Fitting a two-helix minibinder to an iron-sulfur domain

An arginine on a loop, with an aspartate right beside it, is the most distinctive feature of this binding site. It belongs to a 2Fe-2S iron-sulfur cluster binding domain-containing protein from Pseudomonadota, whose nearby strands offer a different kind of surface, made of leucine, threonine and tyrosine side chains.

The target sequence: MALVTFTNKEYRDKTVYAVAGSHTQSLLKLALENKIPIDFSCEDGECGTCAVKVTSIDKKIQRMGGTMTEKEKALLKELGKVSQEELEQMIVNDLPPTWRLACQMIVRDEDIRVEY

The starting design, a minibinder of 69 residues: NNHSHMLKAMIRFITRHLLVIVVIIQNYLDMLHDKYEKEGDKEGIRRVERRMDIIERIQTILVRILLNL

In silico complex, binder last:
């Protein structure tokens, strides 16, 4: 079970429960089920409109939502959210990603804050 | 030092449980908000929204504590 806190400049912050069963629920689906007004145009990771900033609230170092695909990395670079240097430093230093596509990030058993 | 680690672990445990209580309260307020909207009770809506603002402030503090431990 995870506590996920959604924050935005225009909307009230909301913390929701996430049941992290089977590792199949995306962050986007969780947001939509809880009426979080997250922007999206697709659900396939093709458009990048669901890009969000994610911070781990737990002190554990975790791979938040699994490994980023090369397509996800390319989209986030195109949107100006991350640089190639930042991506390389995350690998070298074994650091979790800070930007994810909500449709591609799987909700795990970890407490996170999501800025959308 | 060991005392500092134990104190932080206790604070994290307590704060996370308070945040769970906040989620329960937020869900209850959402239910009340839906109820008053269906009834057209504008005064009830206003009261619930004020309480939602208060609980959000509490939630923000609890999340900030967890982030800084």
């Amino acid at each position: 079970m995870a506590l996920v806190t959604f924050t935005n400049k225009e909307y009230r912050d909301k913390t929701v429960y996430a049941v992290a069963g089977s590792h199949t629920q995306s962050l986007l689906k969780l947001a939509l089920e809880n009426k979080i007004p997250i922007d999206f145009s697709c659900e396939d990771g093709e458009c990048g409109t669901c890009a969000v900033k994610v911070t781990s609230i737990d002190k554990k170092i975790q791979r938040m939502g699994g490994t980023m695909t090369e397509k996800e990395k390319a989209l986030l670079k195109e949107l100006g959210k991350v640089s190639q240097e930042e991506l390389e430093q995350m690998i070298v230093n074994d650091l979790p990603p800070t930007w994810r596509l909500a449709c591609q990030m799987i909700v795990r058993d970890e407490d996170i804050r999501v800025e959308y | 030092n060991n005392h500092s680690h134990m104190l932080k672990a206790m604070i994290r445990f307590i704060t996370r449980h308070l945040l769970v209580i906040v989620v329960i309260i937020q869900n209850y307020l959402d239910m009340l908000h839906d109820k008053y909207e269906k009834e057209g009770d504008k005064e009830g809506i206003r009261r619930v929204e004020r309480r939602m603002d208060i609980i959000e402030r509490i939630q923000t503090i609890l999340v900030r504590i967890l982030l800084n431990l």

Every structure and every shift in binding described here comes from computation, not from measurement.

In the starting model, the binder's first helix lies across target Leu3, Thr15 and Tyr17. Its second helix runs from the target's Arg12 and Asp13, past Thr5, to Ile57. Each mutant is made from, and compared with, the best design so far, which we call the parent.

Problem: Does R16Y/V63N hurt binding to the target?

Solution: Yes, predicted binding suffers badly. In the parent, Arg16 on the first helix rests against target Leu3 and forms a salt bridge with target Asp111, while Val63 on the second helix sits against target Thr5. Tyrosine gives up the positive charge, and asparagine puts a polar group in place of a nonpolar one. The mutant cannot be placed reliably on the target, and this pair alone cannot tell us how the blame divides. The parent stays.

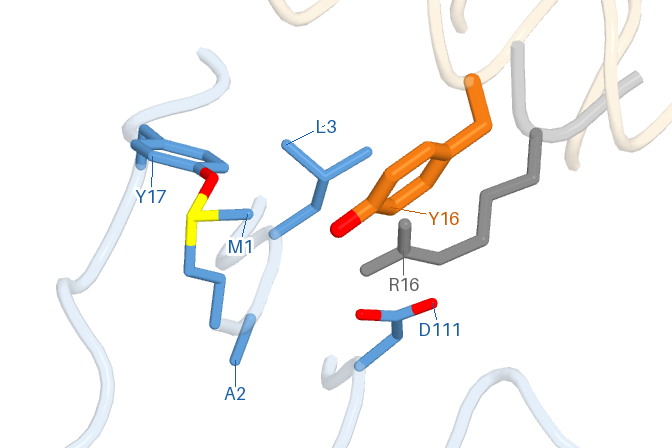
R16Y near target Leu3, Tyr17 and Asp111, with the old side chain in gray, the new one in orange and target residues in blue. Dashes in these pictures mark polar contacts in a single prediction; the text counts only contacts that most of the models share.

Problem: Does L19I strengthen or weaken the complex?

Solution: It is predicted to weaken it. Binder Leu19, on the first helix, nestles against target Leu3 and Thr15, whereas the mutant has no dependable binding arrangement. Isoleucine is just as large and greasy but branches closer to the backbone, so shape probably matters here. Leucine is retained.

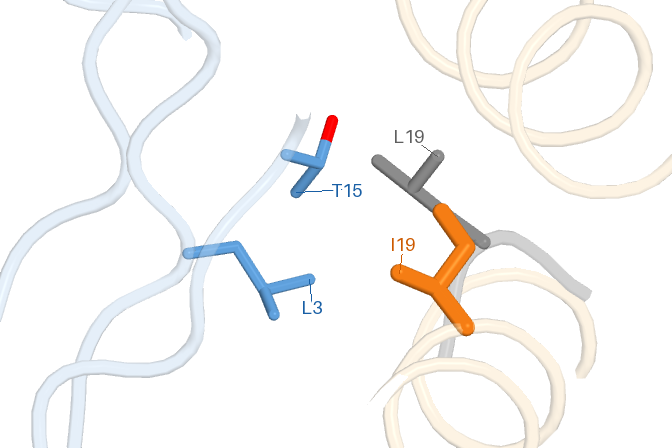
L19I beside target Leu3 and Thr15.

Problem: Does L69A leave binding unchanged?

Solution: Yes, predicted binding is about the same. The binder's last residue only grazes target Lys59, as either leucine or alanine, so there seems little to lose. A contact between binder Leu67 and target Arg113 disappears at no evident cost. The substitution is not kept.

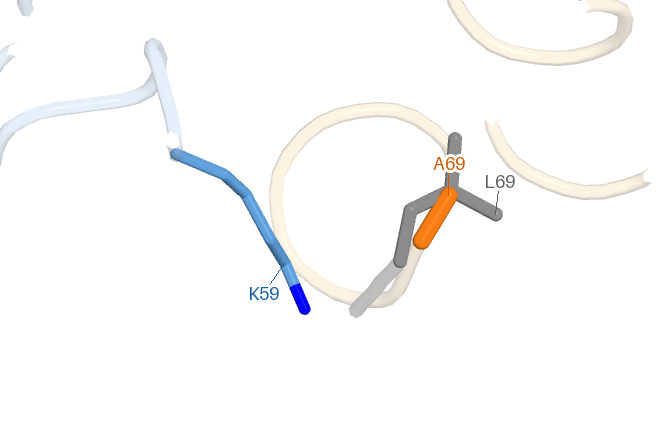
L69A beside target Lys59.

Problem: Is L66F likely to reinforce the interaction?

Solution: No, the model leaves it much as it is. Near the end of the binder's second helix, phenylalanine leans on target Ile57 just as leucine does, preserving a hydrophobic pairing. Other contacts shuffle: binder Glu56 gains a salt bridge to target Arg12, binder Asp30 loses its bridge to target Lys14, and binder Leu67 trades target Ile57 for Thr5. Gains and losses may cancel, and the parent stands.

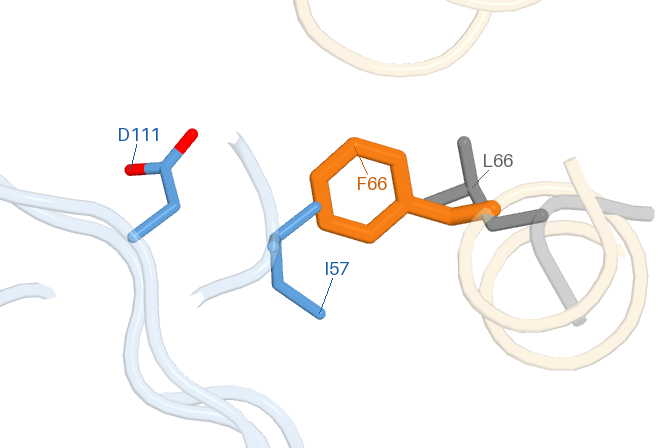
L66F near target Ile57 and Asp111, with the old binder laid onto the new pose.

Problem: What consequence does R16Y have on its own?

Solution: Predicted binding becomes far weaker. The parent's contacts from Arg16 to target Leu3 and Asp111 give way to a complex too uncertain to interpret. This substitution is thus damaging without V63N, plausibly because a neutral ring cannot pair with the aspartate as arginine does. It is discarded.

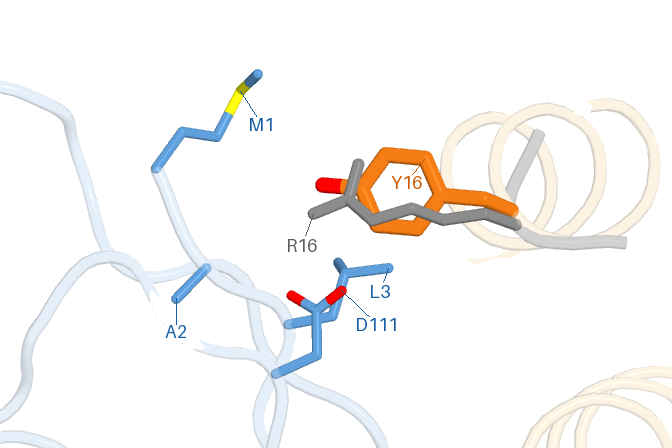
R16Y among target Met1, Ala2, Leu3 and Asp111.

Problem: Would R16H hurt binding?

Solution: Yes, binding is expected to suffer, though less than with tyrosine. Again no trustworthy arrangement emerges. Histidine is short and mostly uncharged at neutral pH, so both replacements fit the idea that binder position 16 needs length to lie along target Leu3 and charge to meet Asp111. Arginine stays.

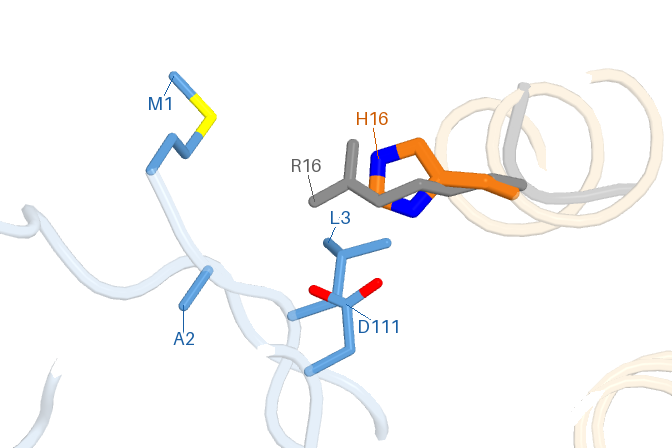
R16H among target Met1, Ala2, Leu3 and Asp111.

Problem: Is the complex stronger or weaker with L19A/Q59H?

Solution: Much weaker, by prediction. Alanine removes most of the side chain that binder Leu19 sets against target Leu3 and Thr15. On the second helix, histidine replaces Gln59, which touches target Asp13 and Thr15 and hydrogen-bonds to the latter's backbone. The mutant finds no convincing fit, and either change or both could be responsible. Neither is kept.

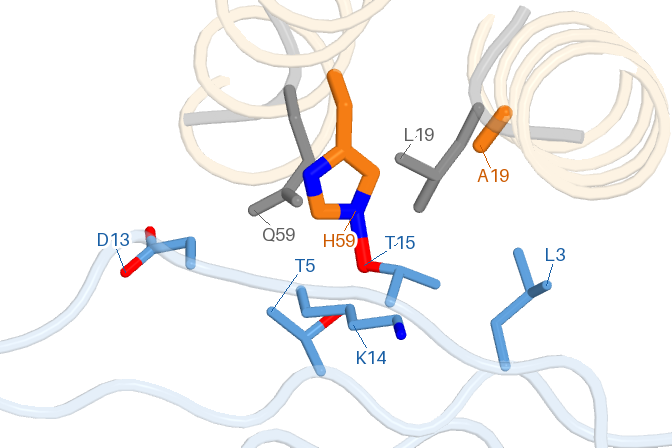
L19A/Q59H with target Leu3, Thr5, Asp13, Lys14 and Thr15.

Problem: Does binding stay the same with E56N?

Solution: Yes, computed binding hardly moves. Binder Glu56, on the second helix, touches target Arg12 and Asp13, bringing two negative charges close together. Asparagine removes that pairing while keeping the Arg12 contact and a hydrogen bond to the Asp13 backbone. However, it no longer packs against Asp13, and binder Val23 loses touch with target Tyr17, which may offset any relief. The parent is unchanged.

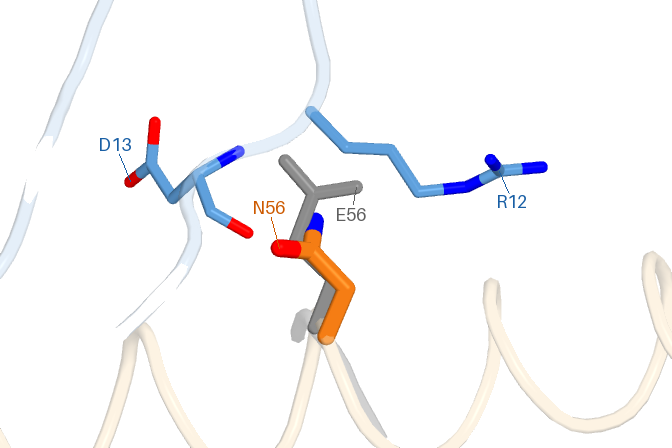
E56N beside target Arg12 and Asp13.

Problem: Is the interaction likely to be reinforced by L69W?

Solution: No, it is predicted to stay as it is. Tryptophan, like leucine, merely brushes target Lys59, and binder Leu67 again loses its contact with target Arg113. With small and large replacements both tolerated, the binder's terminal side chain appears to contribute little. Leucine remains.

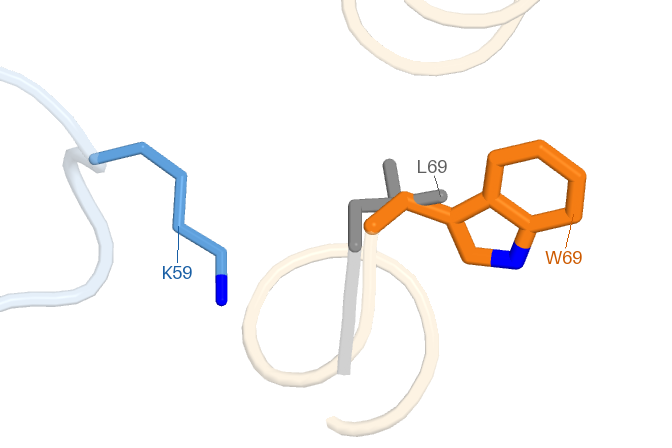
L69W beside target Lys59.

Problem: What does E49Q do to binding?

Solution: Essentially nothing, according to the prediction. Binder position 49, on the second helix, hydrogen-bonds to target Arg12 through its own backbone, and glutamine does so just as glutamate does. That would explain why the side chain's charge is dispensable. The substitution is not adopted.

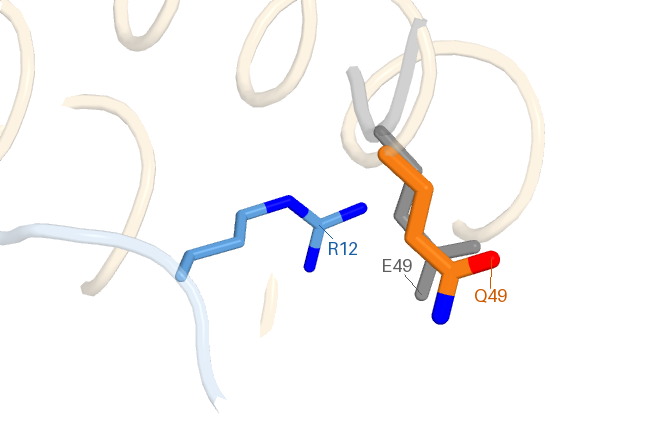
E49Q beside target Arg12.

Problem: Does Q26K/L66S harm binding to the target?

Solution: Yes, predicted binding falls sharply. In the parent, Gln26 on the first helix skims target Asp13 and Thr15, and Leu66 rests on target Ile57. The mutant has no reliable placement. The new lysine might be repelled by target Lys14, and serine is a small, polar stand-in for leucine, but the two effects cannot be separated. Both substitutions are dropped.

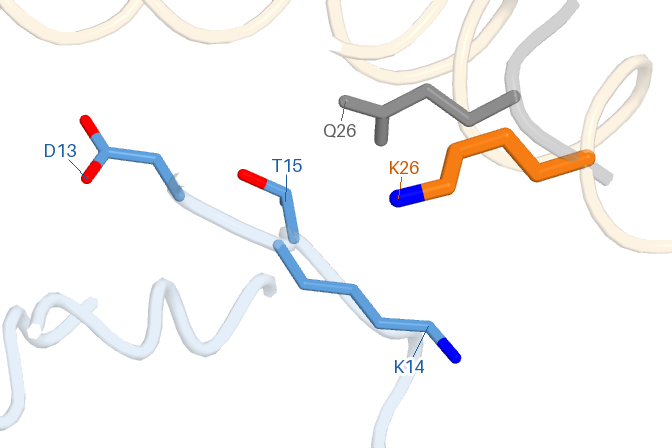
Q26K near target Asp13, Lys14 and Thr15.

Problem: Does Q59N strengthen or weaken the complex?

Solution: It strengthens the modelled complex. Binder Gln59 lies against target Asp13 and Thr15 and bonds to the Thr15 backbone. Asparagine, one carbon shorter, gives up the packing but still hydrogen-bonds to Thr15, and neighbouring binder Thr60 gains a hydrogen bond to target Asp13. The shorter amide may let the second helix settle more comfortably against this strand. This mutant becomes the parent.

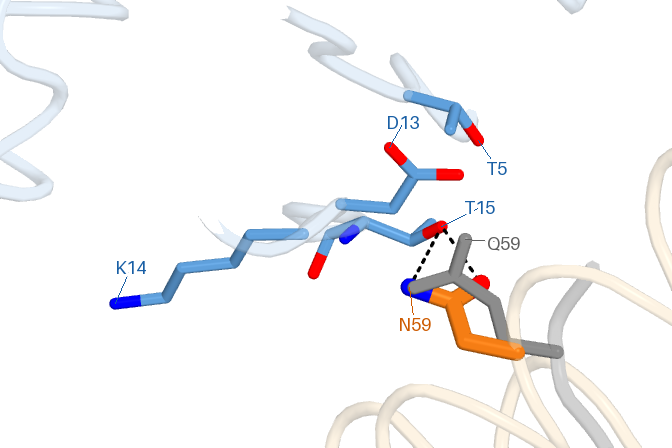
Q59N with target Thr5, Asp13, Lys14 and Thr15.

Problem: Does M52F leave binding unchanged?

Solution: Yes, predicted binding is about level. In the current parent, Met52 on the second helix makes only glancing contact with target Arg12. Phenylalanine lies against that arginine more fully, and the backbone of binder Glu49 regains a hydrogen bond to it. These added contacts bring no clear benefit, for reasons they do not reveal, and methionine stays.

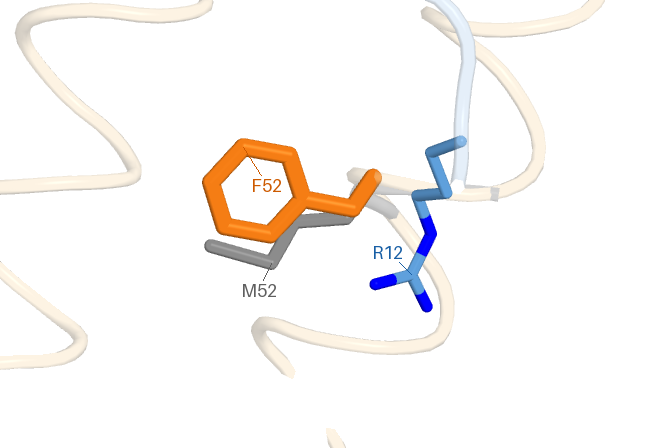
M52F beside target Arg12.

Problem: Is T60I likely to reinforce the interaction?

Solution: Yes, the prediction is a stronger interaction. Binder Thr60, on the second helix, hydrogen-bonds to target Asp13, while isoleucine simply packs against it. That looks like a poor trade beside a charged residue, but hydrogen bonds appear elsewhere: from binder Gln26 to the target's Thr15 backbone, from binder Glu56 to the target's Asp13 backbone, and from the binder's Glu49 backbone to target Arg12. The gain may therefore come from better seating of both helices. T60I joins Q59N in the parent.

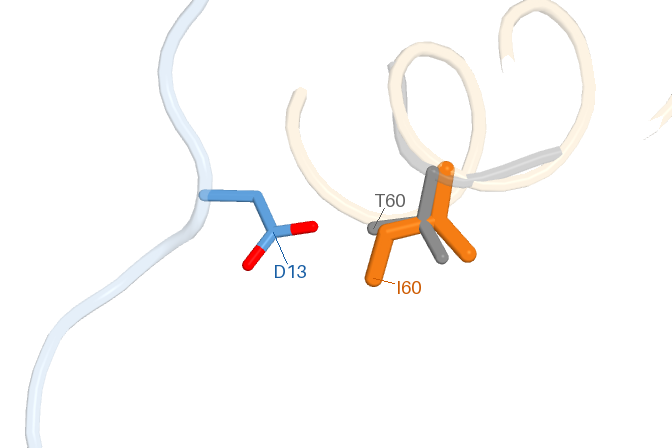
T60I beside target Asp13.

Problem: What consequence does M10I/V23A have for binding?

Solution: Computed binding becomes stronger. Both positions are on the binder's first helix. Position 10 has no lasting contact with the target before or after, and position 23 touches target Thr15 as either valine or alanine. Meanwhile binder Val20 picks up a contact with target Tyr17, and binder Gln26 gains a hydrogen bond to the target's Asp13 backbone. Alanine may let the helix draw closer, but M10I could also act through the binder's own fold, so the credit belongs to the pair. Both are carried forward.

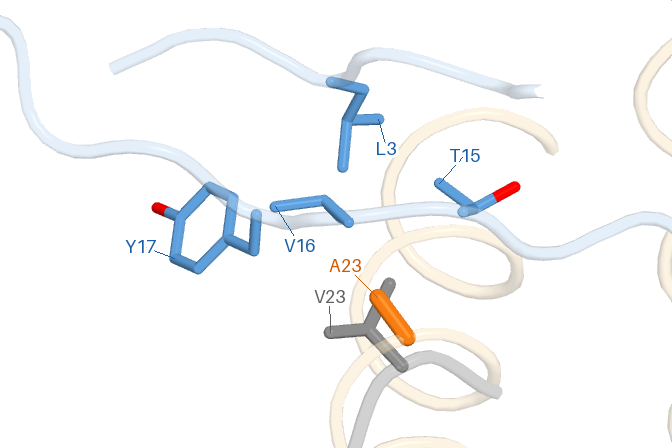
V23A with target Leu3, Thr15, Val16 and Tyr17.

Problem: Does I61R hurt binding?

Solution: No, it is predicted to be essentially neutral. Neither isoleucine nor arginine at this spot on the binder's second helix holds a contact with the target, which probably explains why so drastic a swap is tolerated. The backbone of binder Leu69 gains a hydrogen bond to target Lys59, while binder Leu67 parts from target Arg113. The parent stands.

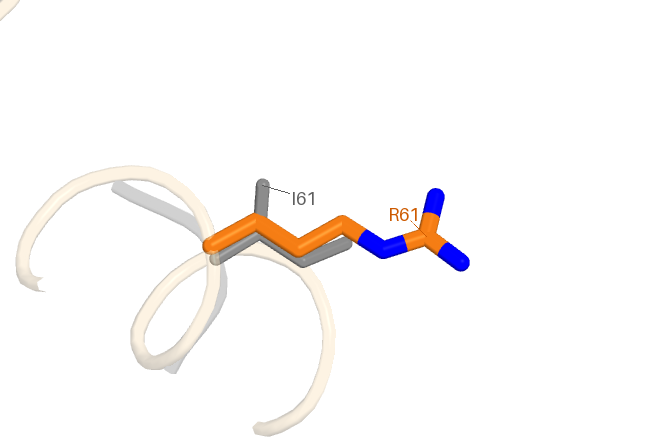
I61R, with no target residue close enough to be drawn.

Problem: Does V20K make the complex stronger or weaker?

Solution: Neither, in the model. Binder Val20, on the first helix, sits against target Leu3 and Tyr17. Lysine keeps both contacts, presumably through its hydrocarbon stem, and adds a hydrogen bond to Tyr17. The binder's backbone also gains a hydrogen bond from Leu69 to target Lys59 and loses the one from Glu49 to target Arg12. With no net advantage, valine is retained.

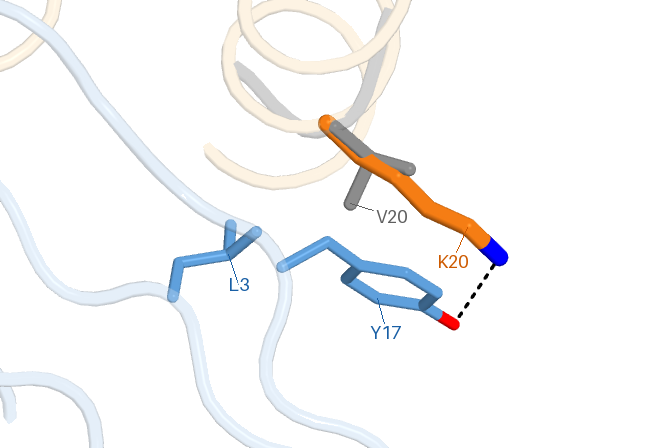
V20K beside target Leu3 and Tyr17.

The best design overall carries M10I/V23A/Q59N/T60I. It is predicted to bind far better than the starting design, and its interface is modelled with confidence.

The final sequence: NNHSHMLKAIIRFITRHLLVIVAIIQNYLDMLHDKYEKEGDKEGIRRVERRMDIIERINIILVRILLNL

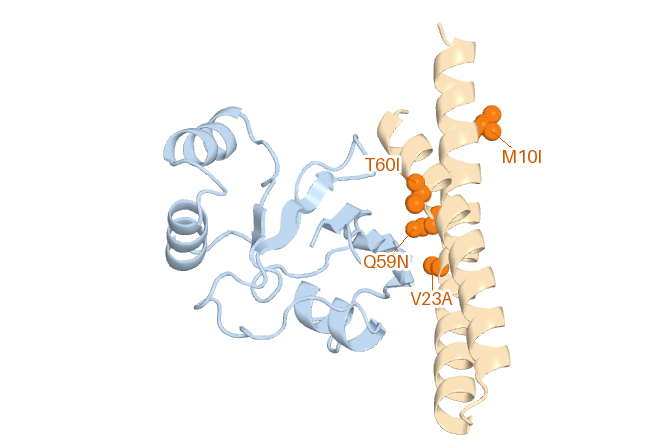
The whole final complex, with the target in pale blue, the binder in pale orange and the side chains that differ from the start as orange spheres.

So what does this target want from a binder? On the first helix, the predictions favor arginine at position 16, lying along target Leu3 and pairing with Asp111, and leucine at position 19, against target Leu3 and Thr15. Position 20 accepts valine or lysine against target Leu3 and Tyr17, and a small alanine at 23 is favored in company with isoleucine at 10. In the final model, binder Gln26 bonds to the target's backbone, and binder Asp30 and Asp34 pair with target Lys14 and Lys35 respectively, though none of these is tested alone.

On the second helix, the predictions favor a short amide, asparagine, at position 59 to bond with target Thr15, and isoleucine at 60 to pack against target Asp13. Binder residues 49, 52, 53 and 56 surround target Arg12. Asp53 supplies the salt bridge, and the others each tolerate the replacement tried. A hydrophobic leucine or phenylalanine at binder position 66 suits target Ile57, while changes at binder positions 61 and 69 make little difference.

The predictions argue against tyrosine or histidine at binder position 16, against even the modest switch to isoleucine at 19, and against the pairs L19A/Q59H and Q26K/L66S. They favor preserving the binder's Arg16 and Leu19 while refining the fit along the target's stretch from Asp13 to Thr15.